The starting design, an antibody Fv, did not settle into any reliable pose on its target, a bacterial ferrous iron transporter FeoA-like domain-containing protein. All structures and changes in binding described here were computed, and none was checked by measurement.

Target sequence: MPLVFAKEGETVTIRRIGGRDDVRQHLAELGFVVDSPVLIVSHMAGNLIVQVKGSRVALDRSMAQKIFY

Starting design: VH: QVQLVQSGAEVKKPGASVKVSCKASGYISTLDYINWMRQAPGQGLEWMGWIFLKDGNTKYADKFQGRVTFTLDTSISTAYMELSRLRSDDTAVYYCARDGYFTGYFDYWGQGTLVTVSS VL: DVVMTQSPLSLPVTLGQPASISCRSSQSLDDDPEDAFLHWYLQKPGQSPQLLIYSVSNRFSGVPDRFSGSGSGTDFTLKISRVEAEDVGVYYCMQNESDLATFGQGTKLEIK

Here is the predicted structure of the unmutated complex.
């Protein structure tokens, strides 16, 4: 399921990362890789706020739509 | 069913502003977006930008940045598009459309609003 | 910005015959159809646009199965297996991969 479907406060496990190679590499550098846990913090300002590798990251809709759990 | 009903046709002079309304009814999530498009007579569709319903955040296509403003009145489920400093090439039918947070496609469209700019 | 180029721009078709419309993007979109935000709309004469196909190949609710979409990368196609009179209008592809939507120029389908 796309990451944006996950509820606020839920921790999900990444199953797949979509997009072009440069998008996937950028997401991996931020900690978004298969099998990583991601905490959904909130939906705000047209962004998805998550916690990954202990850091809060704001994903715009175009990036968030390429992460699947 | 979602329905988007837009305000009626407008005739404006160059240099004026126009404000088009888009009233939503039916199932609309605060995580949805309202997108605005226009279509000049005999021409294709042109995306102008969106407004996020939860917080009113906006994104504008570069061409319209500085001339267009999107706003919401959540008390009446209505989105607005205001275009300023009108010129004759702004004559077009203006559309609002719903876009889901998760989808990015425009599944419900308003009926369109003709704005004519002439001297 | 991602430029979407449609061909042909004008498509006269005999009733009951197939039609094919091409859409090409200036940048590669996602190769997986489930992930690509490439959509097709029909604007019938005098009407607002309506969604036909979303994410390359998925028919929207109520769209007849004579409509199909395919493609990946930079090249996408809408097909109509048997054109009916109600299919007349202008067809648009649109991409929304980076939250900056862009439309193709449109393909006007007419019955000849």
């Amino acid at each position: 399921m796309p990451l944006v479907f996950a509820k606020e406060g839920e921790t999900v496990t990444i199953r797949r990362i979509g997009g072009r190679d440069d998008v996937r590499q950028h997401l991996a550098e931020l900690g978004f890789v298969v099998d990583s846990p991601v905490l959904i913090v909130s939906h705000m300002a047209g962004n998805l706020i998550v916690q990954v590798k202990g850091s809060r990251v704001a994903l715009d809709r175009s990036m968030a739509q390429k992460i699947f759990y | 069913q979602v329905q988007l009903v837009q305000s009626g046709a407008e005739v404006k002079k160059p240099g004026a502003s126009v404000k088009v309304s888009c009233k939503a009814s039916g199932y609309i999530s605060t995580l949805d977006y309202i997108n605005w498009m226009r279509q000049a007579p005999g021409q294709g569709l042109e995306w102008m930008g969106w407004i996020f319903l939860k917080d009113g955040n906006t994104k504008y296509a570069d061409k319209f940045q500085g001339r267009v403003t999107f706003t919401l009145d959540t008390s009446i489920s209505t989105a607005y598009m205001e275009l300023s400093r009108l010129r004759s090439d702004d004559t077009a039918v203006y559309y609002c459309a719903r876009d889901g947070y998760f989808t990015g496609y425009f599944d419900y469209w308003g009926q369109g609003t003709l704005v004519t700019v002439s001297s | 910005d991602v430029v979407m180029t449609q061909s042909p721009l004008s498509l006269p078709v005999t009733l009951g015959q197939p039609a094919s419309i091409s859409c090409r993007s200036s940048q590669s979109l996602d190769d997986d159809p489930e992930d690509a935000f490439l959509h097709w709309y029909l604007q019938k004469p005098g009407q607002s646009p309506q969604l036909l196909i979303y994410s390359v190949s998925n028919r929207f609710s109520g769209v007849p199965d004579r409509f199909s979409g395919s493609g990946s990368g930079t090249d996408f196609t809408l097909k109509i297996s048997r054109v009916e009179a109600e299919d007349v209008g202008v067809y648009y592809c649109m991409q929304n991969e980076s939250d900056l939507a862009t439309f193709g120029q449109g393909t006007k389908l007419e019955i000849k």

Numbering runs sequentially along each chain and follows no antibody scheme. Binder residues are marked heavy or light. Each design was compared with the best so far, called the reference, which at first was the starting design.

The variant with heavy Phe102 to Trp and light Asp99 to Gln was predicted to bind about as strongly as the reference. Contacts could now be read: heavy Trp102 in CDR-H3 lay against target Val4, Phe5 and Gln65, with a backbone hydrogen bond to the last. Light Gln99 in CDR-L3 touched target Arg61 and hydrogen-bonded to the backbone of target Gly46. These contacts brought no clear advantage, and neither replacement was kept.

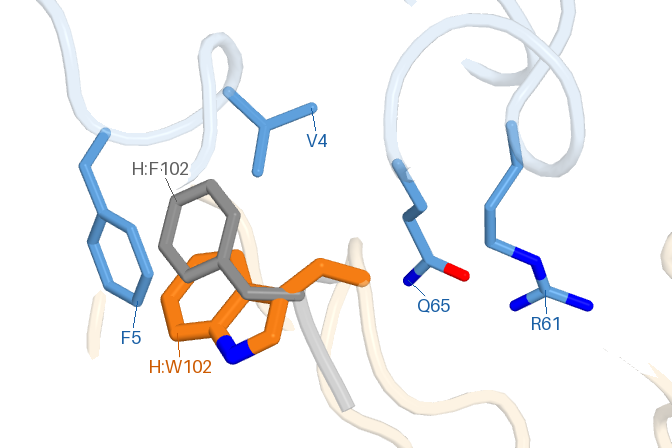
Heavy Phe102 to Trp near target Val4, Phe5 and Gln65, with the old side chain gray, the new one orange and target residues blue. Only one of the repeated predictions is pictured each time, with dashes for its possible hydrogen bonds; the discussion ignores those that don't recur across predictions.

The light Ser28 to Tyr replacement in CDR-L1 reduced predicted affinity and was dropped. Neither version had a dependable pose, so contacts could not explain the decline.

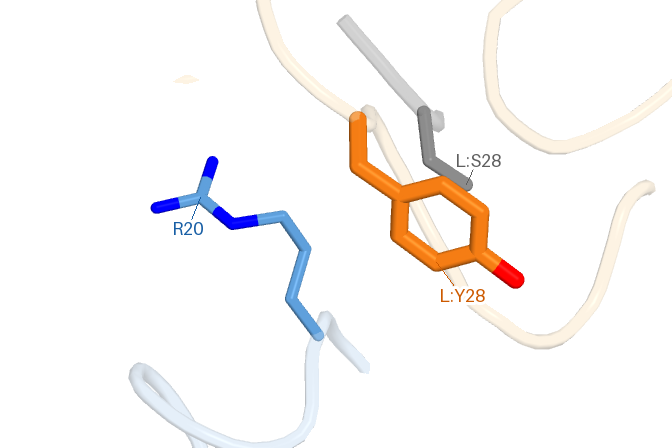
Light Ser28 to Tyr, shown with target Arg20.

Introducing heavy Gly100 to Leu and light Asp35 to Phe greatly raised predicted affinity, and this design became the reference. The previously uncertain pose was now defined. Heavy Leu100 in CDR-H3 rested on target Phe5. Light Phe35 in CDR-L1 covered target Gly18, Gly19, Gln65, Lys66 and Phe68, and its backbone hydrogen-bonded to that glutamine. Glycines leave backbone exposed for a flat ring to lie on, which plausibly suited phenylalanine better than a charged aspartate, although the two replacements were not tested separately.

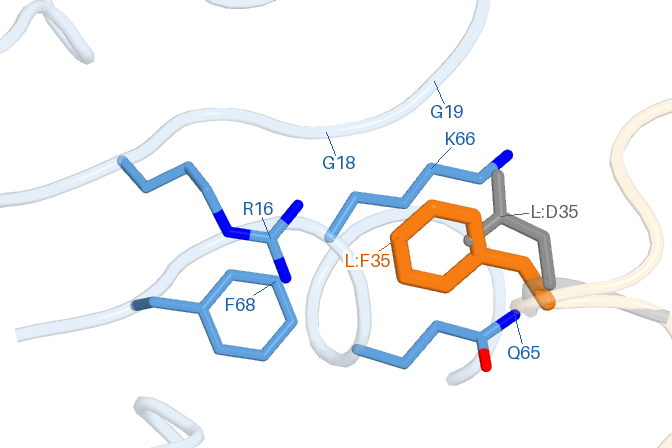
Light Asp35 to Phe near target Gly18, Gly19 and Phe68, with the old binder laid onto the new pose.

The variant with heavy Phe102 to Arg and light Phe35 to Met was expected to bind far less strongly and was set aside. Heavy Phe102 had nestled against target Val4, Gly46, Asn47 and Arg61. The new arginine made a backbone hydrogen bond to target Arg61 but brought like charges together, while light Met35 no longer covered the target glycines. The pose also shifted, separating heavy Trp50 from target Ala45 and bringing heavy Tyr101 onto target Asn47 and Leu48. Repulsion and lost packing may both have contributed.

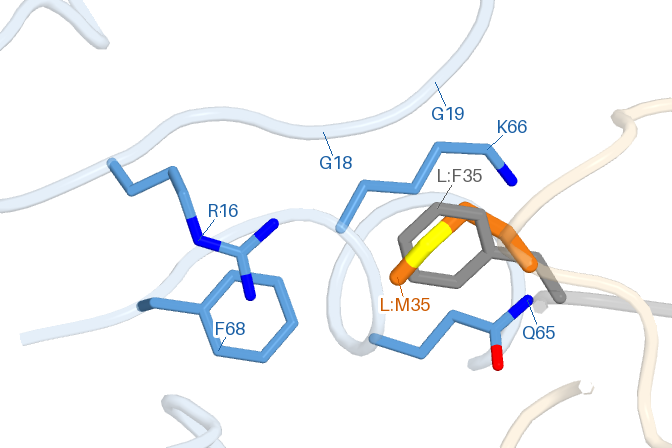
Light Phe35 to Met near target Gly18, Gly19, Gln65 and Phe68.

The heavy Lys54 to His and heavy Phe102 to Ser replacements sharply reduced computed affinity and were not kept. Heavy Lys54 in CDR-H2 had formed a salt bridge with target Glu8 and a hydrogen bond to the backbone of target His43. The variant could not be placed reliably, so the loss of that charge and of the CDR-H3 ring remained only possible causes.

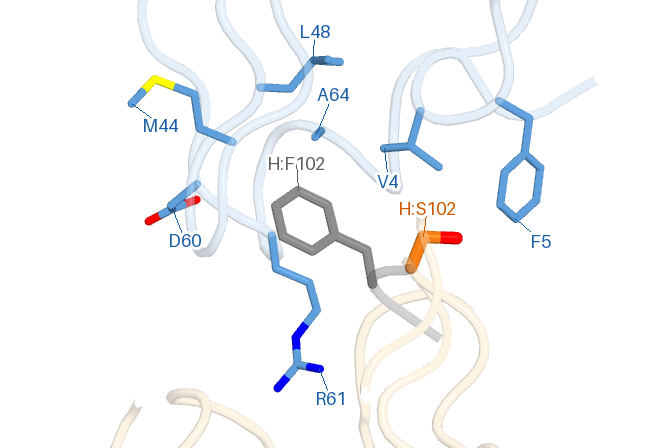
Heavy Phe102 to Ser near target Val4, Arg61 and Ala64, with the variant laid onto the earlier pose.

Introducing heavy Phe52 to Val lowered predicted affinity greatly, and the reference stood. The CDR-H2 ring had lain across target Met44 and Ala45. With valine no dependable pose emerged, perhaps because its short side chain could not reach that nonpolar patch.

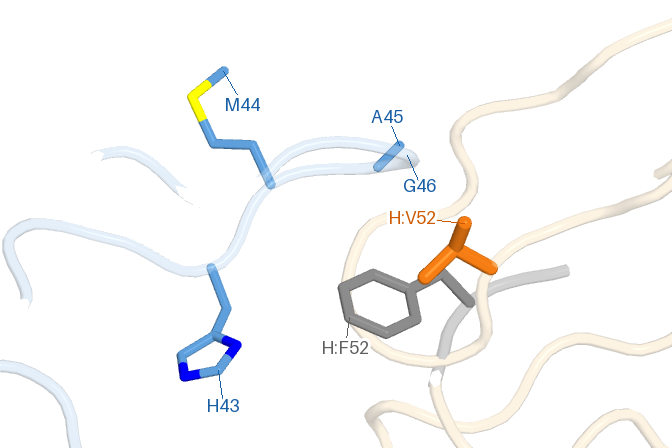
Heavy Phe52 to Val near target Met44 and Ala45.

The variant with light Phe35 to Tyr and light Asp99 to Tyr was predicted to bind about as strongly, leaving the reference unchanged. Light Tyr35 kept the old ring's contacts except target Phe68. Light Tyr99 traded a salt bridge with target Arg61 for packing against that residue and target Gly46. Elsewhere, heavy Phe102 reached target Leu48 and Asp60, while light Glu34 lost its salt bridge with target Arg16. Gains and losses may have cancelled.

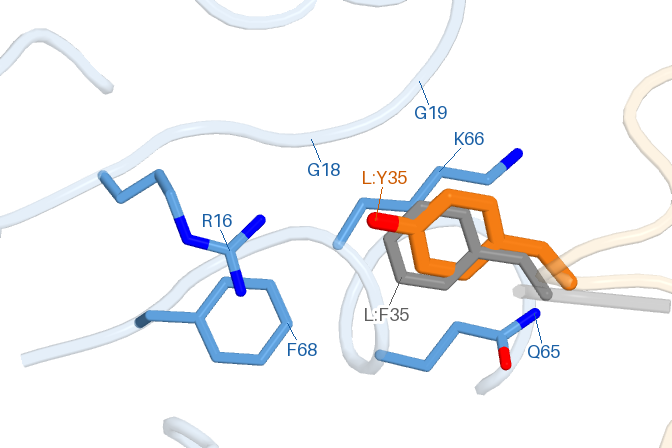
Light Phe35 to Tyr near target Gly18, Gly19, Lys66 and Phe68.

The heavy Tyr101 to Gly and light Asn96 to Gly replacements caused a large drop in modelled affinity and were discarded. Heavy Tyr101 had leaned on target Val4, whereas the glycine only grazed target Phe5, which heavy Leu100 no longer touched. Light Gly96 kept the backbone hydrogen bond to target Arg61 but lacked the asparagine's side-chain bond. Glycines may also have loosened both loops.

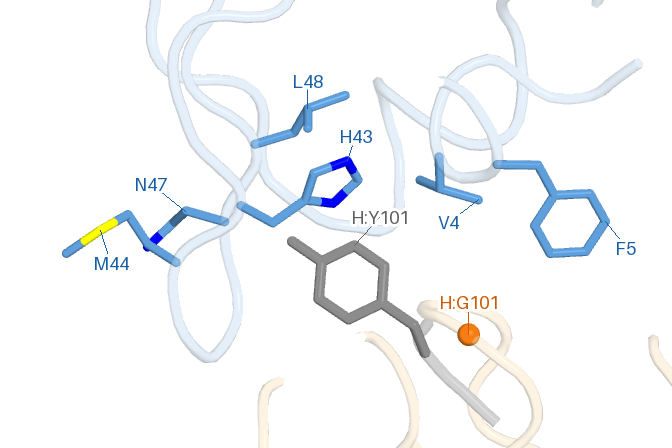
Heavy Tyr101 to Gly near target Val4, Phe5 and Met44.

Introducing light Phe35 to Glu lowered predicted affinity steeply, so phenylalanine stayed. No reliable pose remained. A flexible, charged side chain was probably a poor match for the surface the ring had covered, even with target Lys66 nearby.

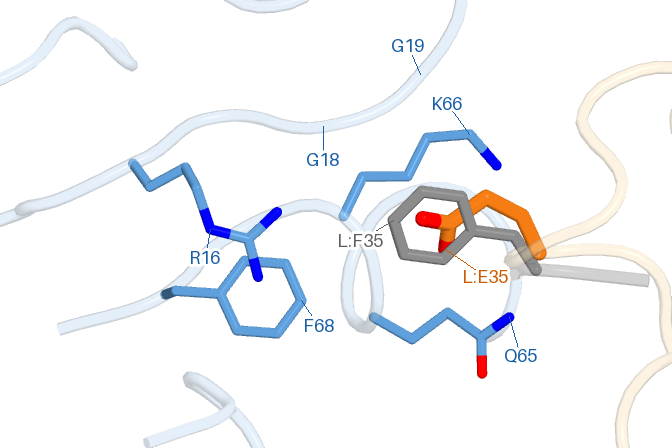
Light Phe35 to Glu near target Arg16, Gly18, Lys66 and Phe68.

The light Asn96 to Pro variant was computed to bind much less strongly and was not adopted. The backbone hydrogen bond to target Arg61 survived, but the side-chain bond disappeared. Light Phe35 also lost target Gly19, and light Phe37 lost target Arg61, suggesting that the disturbance spread from CDR-L3 into CDR-L1.

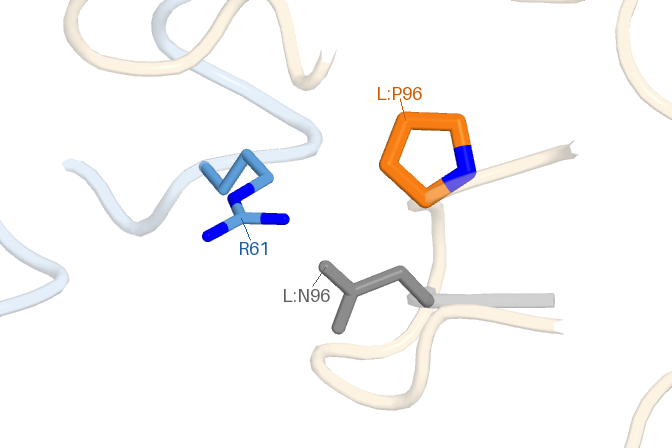
Light Asn96 to Pro beside target Arg61.

The light Phe37 to Gln replacement enhanced predicted affinity and was carried into the new reference. The CDR-L1 ring had pressed against target Arg61 and Gln65, whereas the new amide hydrogen-bonded to target Gln65. These polar neighbours apparently suited a slim hydrogen-bonding partner better than aromatic bulk.

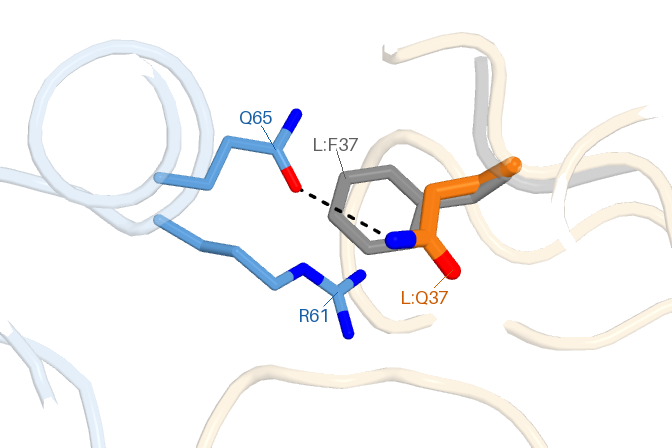
Light Phe37 to Gln beside target Arg61 and Gln65.

Introducing heavy Trp50 to Val and light Glu34 to Asp greatly lowered expected affinity, and neither was retained. Heavy Trp50 had contacted target Ala45, and light Glu34 had formed a salt bridge with target Arg16. Both new side chains were shorter and might have fallen out of reach, but the pose was too uncertain to tell.

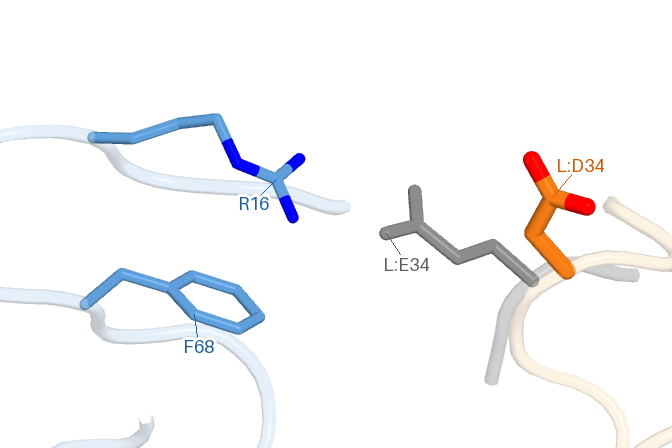
Light Glu34 to Asp near target Arg16 and Phe68, with the variant laid onto the earlier pose.

The variant with heavy Tyr101 to Ser and light Leu29 to Phe was predicted to bind less strongly and was dropped. In the current reference, heavy Tyr101 lay against target Val4, His43 and Met44 and hydrogen-bonded to the backbones of target Met44 and Asn47. Serine touched only target Phe5, and a new hydrogen bond from heavy Lys54 to target Ser42 evidently did not compensate. Light position 29 made no lasting contact in either form, though an indirect effect remained possible.

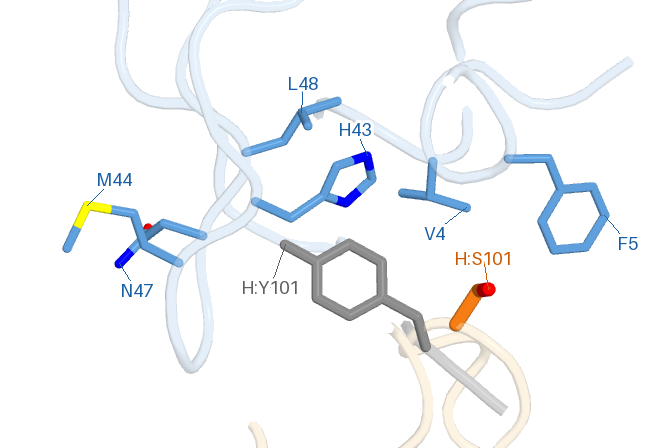
Heavy Tyr101 to Ser near target Phe5, His43, Met44 and Asn47.

The heavy Leu100 to Phe and heavy Thr103 to Tyr replacements severely reduced computed affinity and were set aside. Both positions still touched target Phe5, and heavy Tyr103 added contact with target Pro2 and a backbone hydrogen bond to target Gln65. The contacts did not account for the decline.

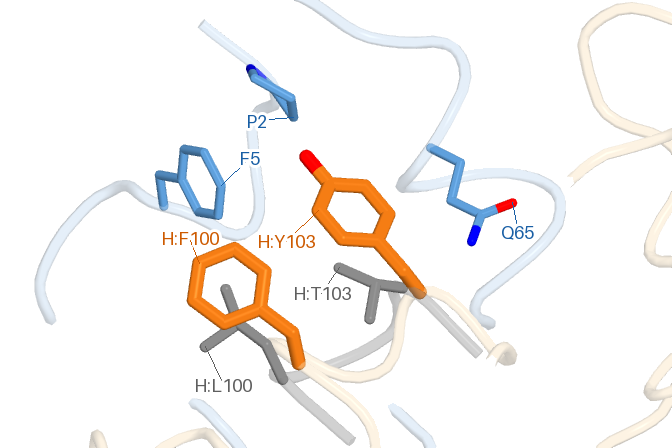
Heavy Leu100 to Phe and heavy Thr103 to Tyr near target Pro2, Phe5 and Gln65.

Introducing light Phe35 to His lowered predicted affinity by a wide margin, and the reference held. Histidine kept target Gln65 and Phe68 but lost target Gly18, Gly19 and Lys66. Its smaller, more polar ring probably covered too little of the patch, a loss not offset by new links from heavy Lys54 to target Ser42 and from heavy Asp99 to target Arg61.

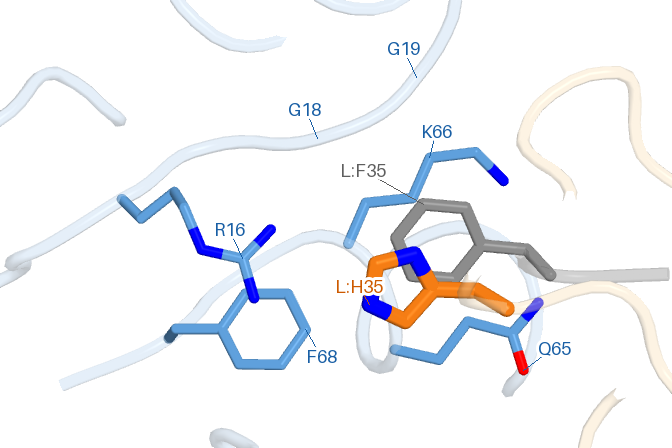
Light Phe35 to His near target Gly18, Gly19, Gln65 and Phe68.

The heavy Tyr101 to Leu variant was expected to bind less strongly and was not kept. Leucine gave up the tyrosine's contacts and settled on target Phe5, which heavy Leu100 then lost. Hydrophobicity alone seemed unable to replace a ring that also offered hydrogen bonding.

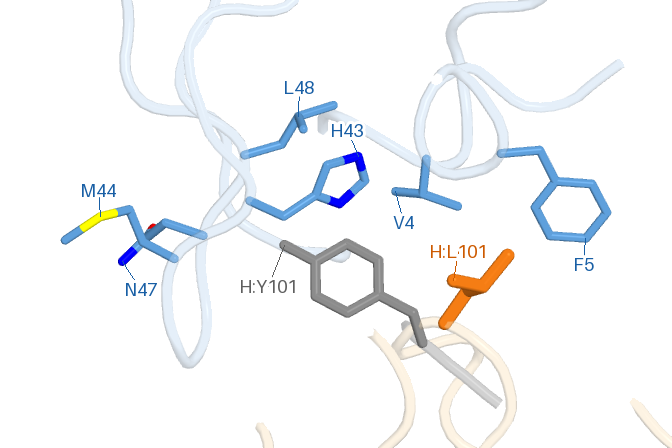
Heavy Tyr101 to Leu near target Val4, Phe5, Met44 and Asn47.

The light Gln37 to Tyr replacement reduced modelled affinity, so glutamine stayed. Tyrosine still hydrogen-bonded to target Gln65 and added packing against target Arg61, Ser62 and Gln65, while heavy Asp99 gained a salt bridge with target Arg61. However, heavy Leu100 lost target Phe5 and heavy Phe102 lost target Gly46, suggesting that bulk here disturbed the seating of CDR-H3.

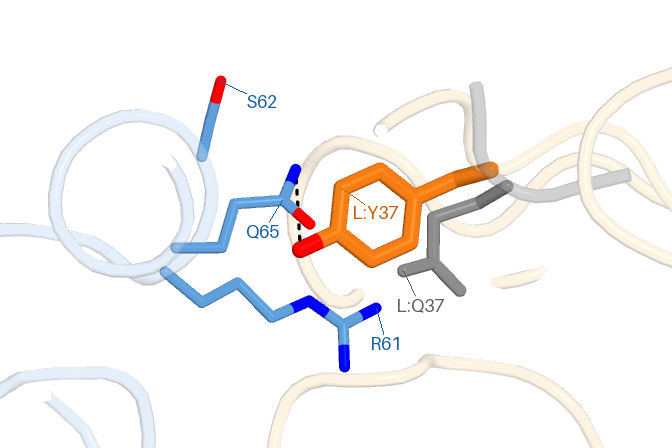
Light Gln37 to Tyr beside target Arg61, Ser62 and Gln65.

The best design overall carried heavy Gly100 to Leu, light Asp35 to Phe and light Phe37 to Gln. It ranked far above the start, and its interface was predicted with moderate confidence.

Final design: VH: QVQLVQSGAEVKKPGASVKVSCKASGYISTLDYINWMRQAPGQGLEWMGWIFLKDGNTKYADKFQGRVTFTLDTSISTAYMELSRLRSDDTAVYYCARDLYFTGYFDYWGQGTLVTVSS VL: DVVMTQSPLSLPVTLGQPASISCRSSQSLDDDPEFAQLHWYLQKPGQSPQLLIYSVSNRFSGVPDRFSGSGSGTDFTLKISRVEAEDVGVYYCMQNESDLATFGQGTKLEIK

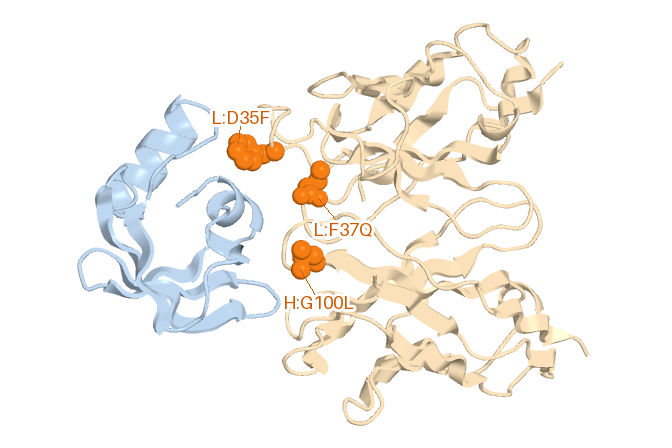
The final complex, with the target pale blue, the binder pale orange and side chains differing from the start as orange spheres.

On the light chain, the predictions favored phenylalanine at position 35, spread over target Gly18, Gly19, Gln65, Lys66 and Phe68. Tyrosine appeared tolerable there in a paired replacement, whereas glutamate and histidine were costly. Amides were preferred at light 37 and 96, hydrogen-bonding to target Gln65 and Arg61 respectively. Acidic light Asp30, Asp31 and Glu34 paired with target Lys66, Arg20 and Arg16, though none was tested alone.

On the heavy chain, the predictions favored a ring at position 52 against target Met44 and Ala45, and tyrosine at 101 for both packing and hydrogen bonding. Heavy Leu100 on target Phe5, heavy Phe102 by target Val4 and Arg61, heavy Trp50 and heavy Lys54 had support only from paired replacements. Overall, the predictions argued against shrinking the interface rings at heavy 52, heavy 101 or light 35, placing a ring at light 37 or proline at light 96, and, more tentatively, bringing positive charge near target Arg61 or enlarging heavy 100 and 103 together.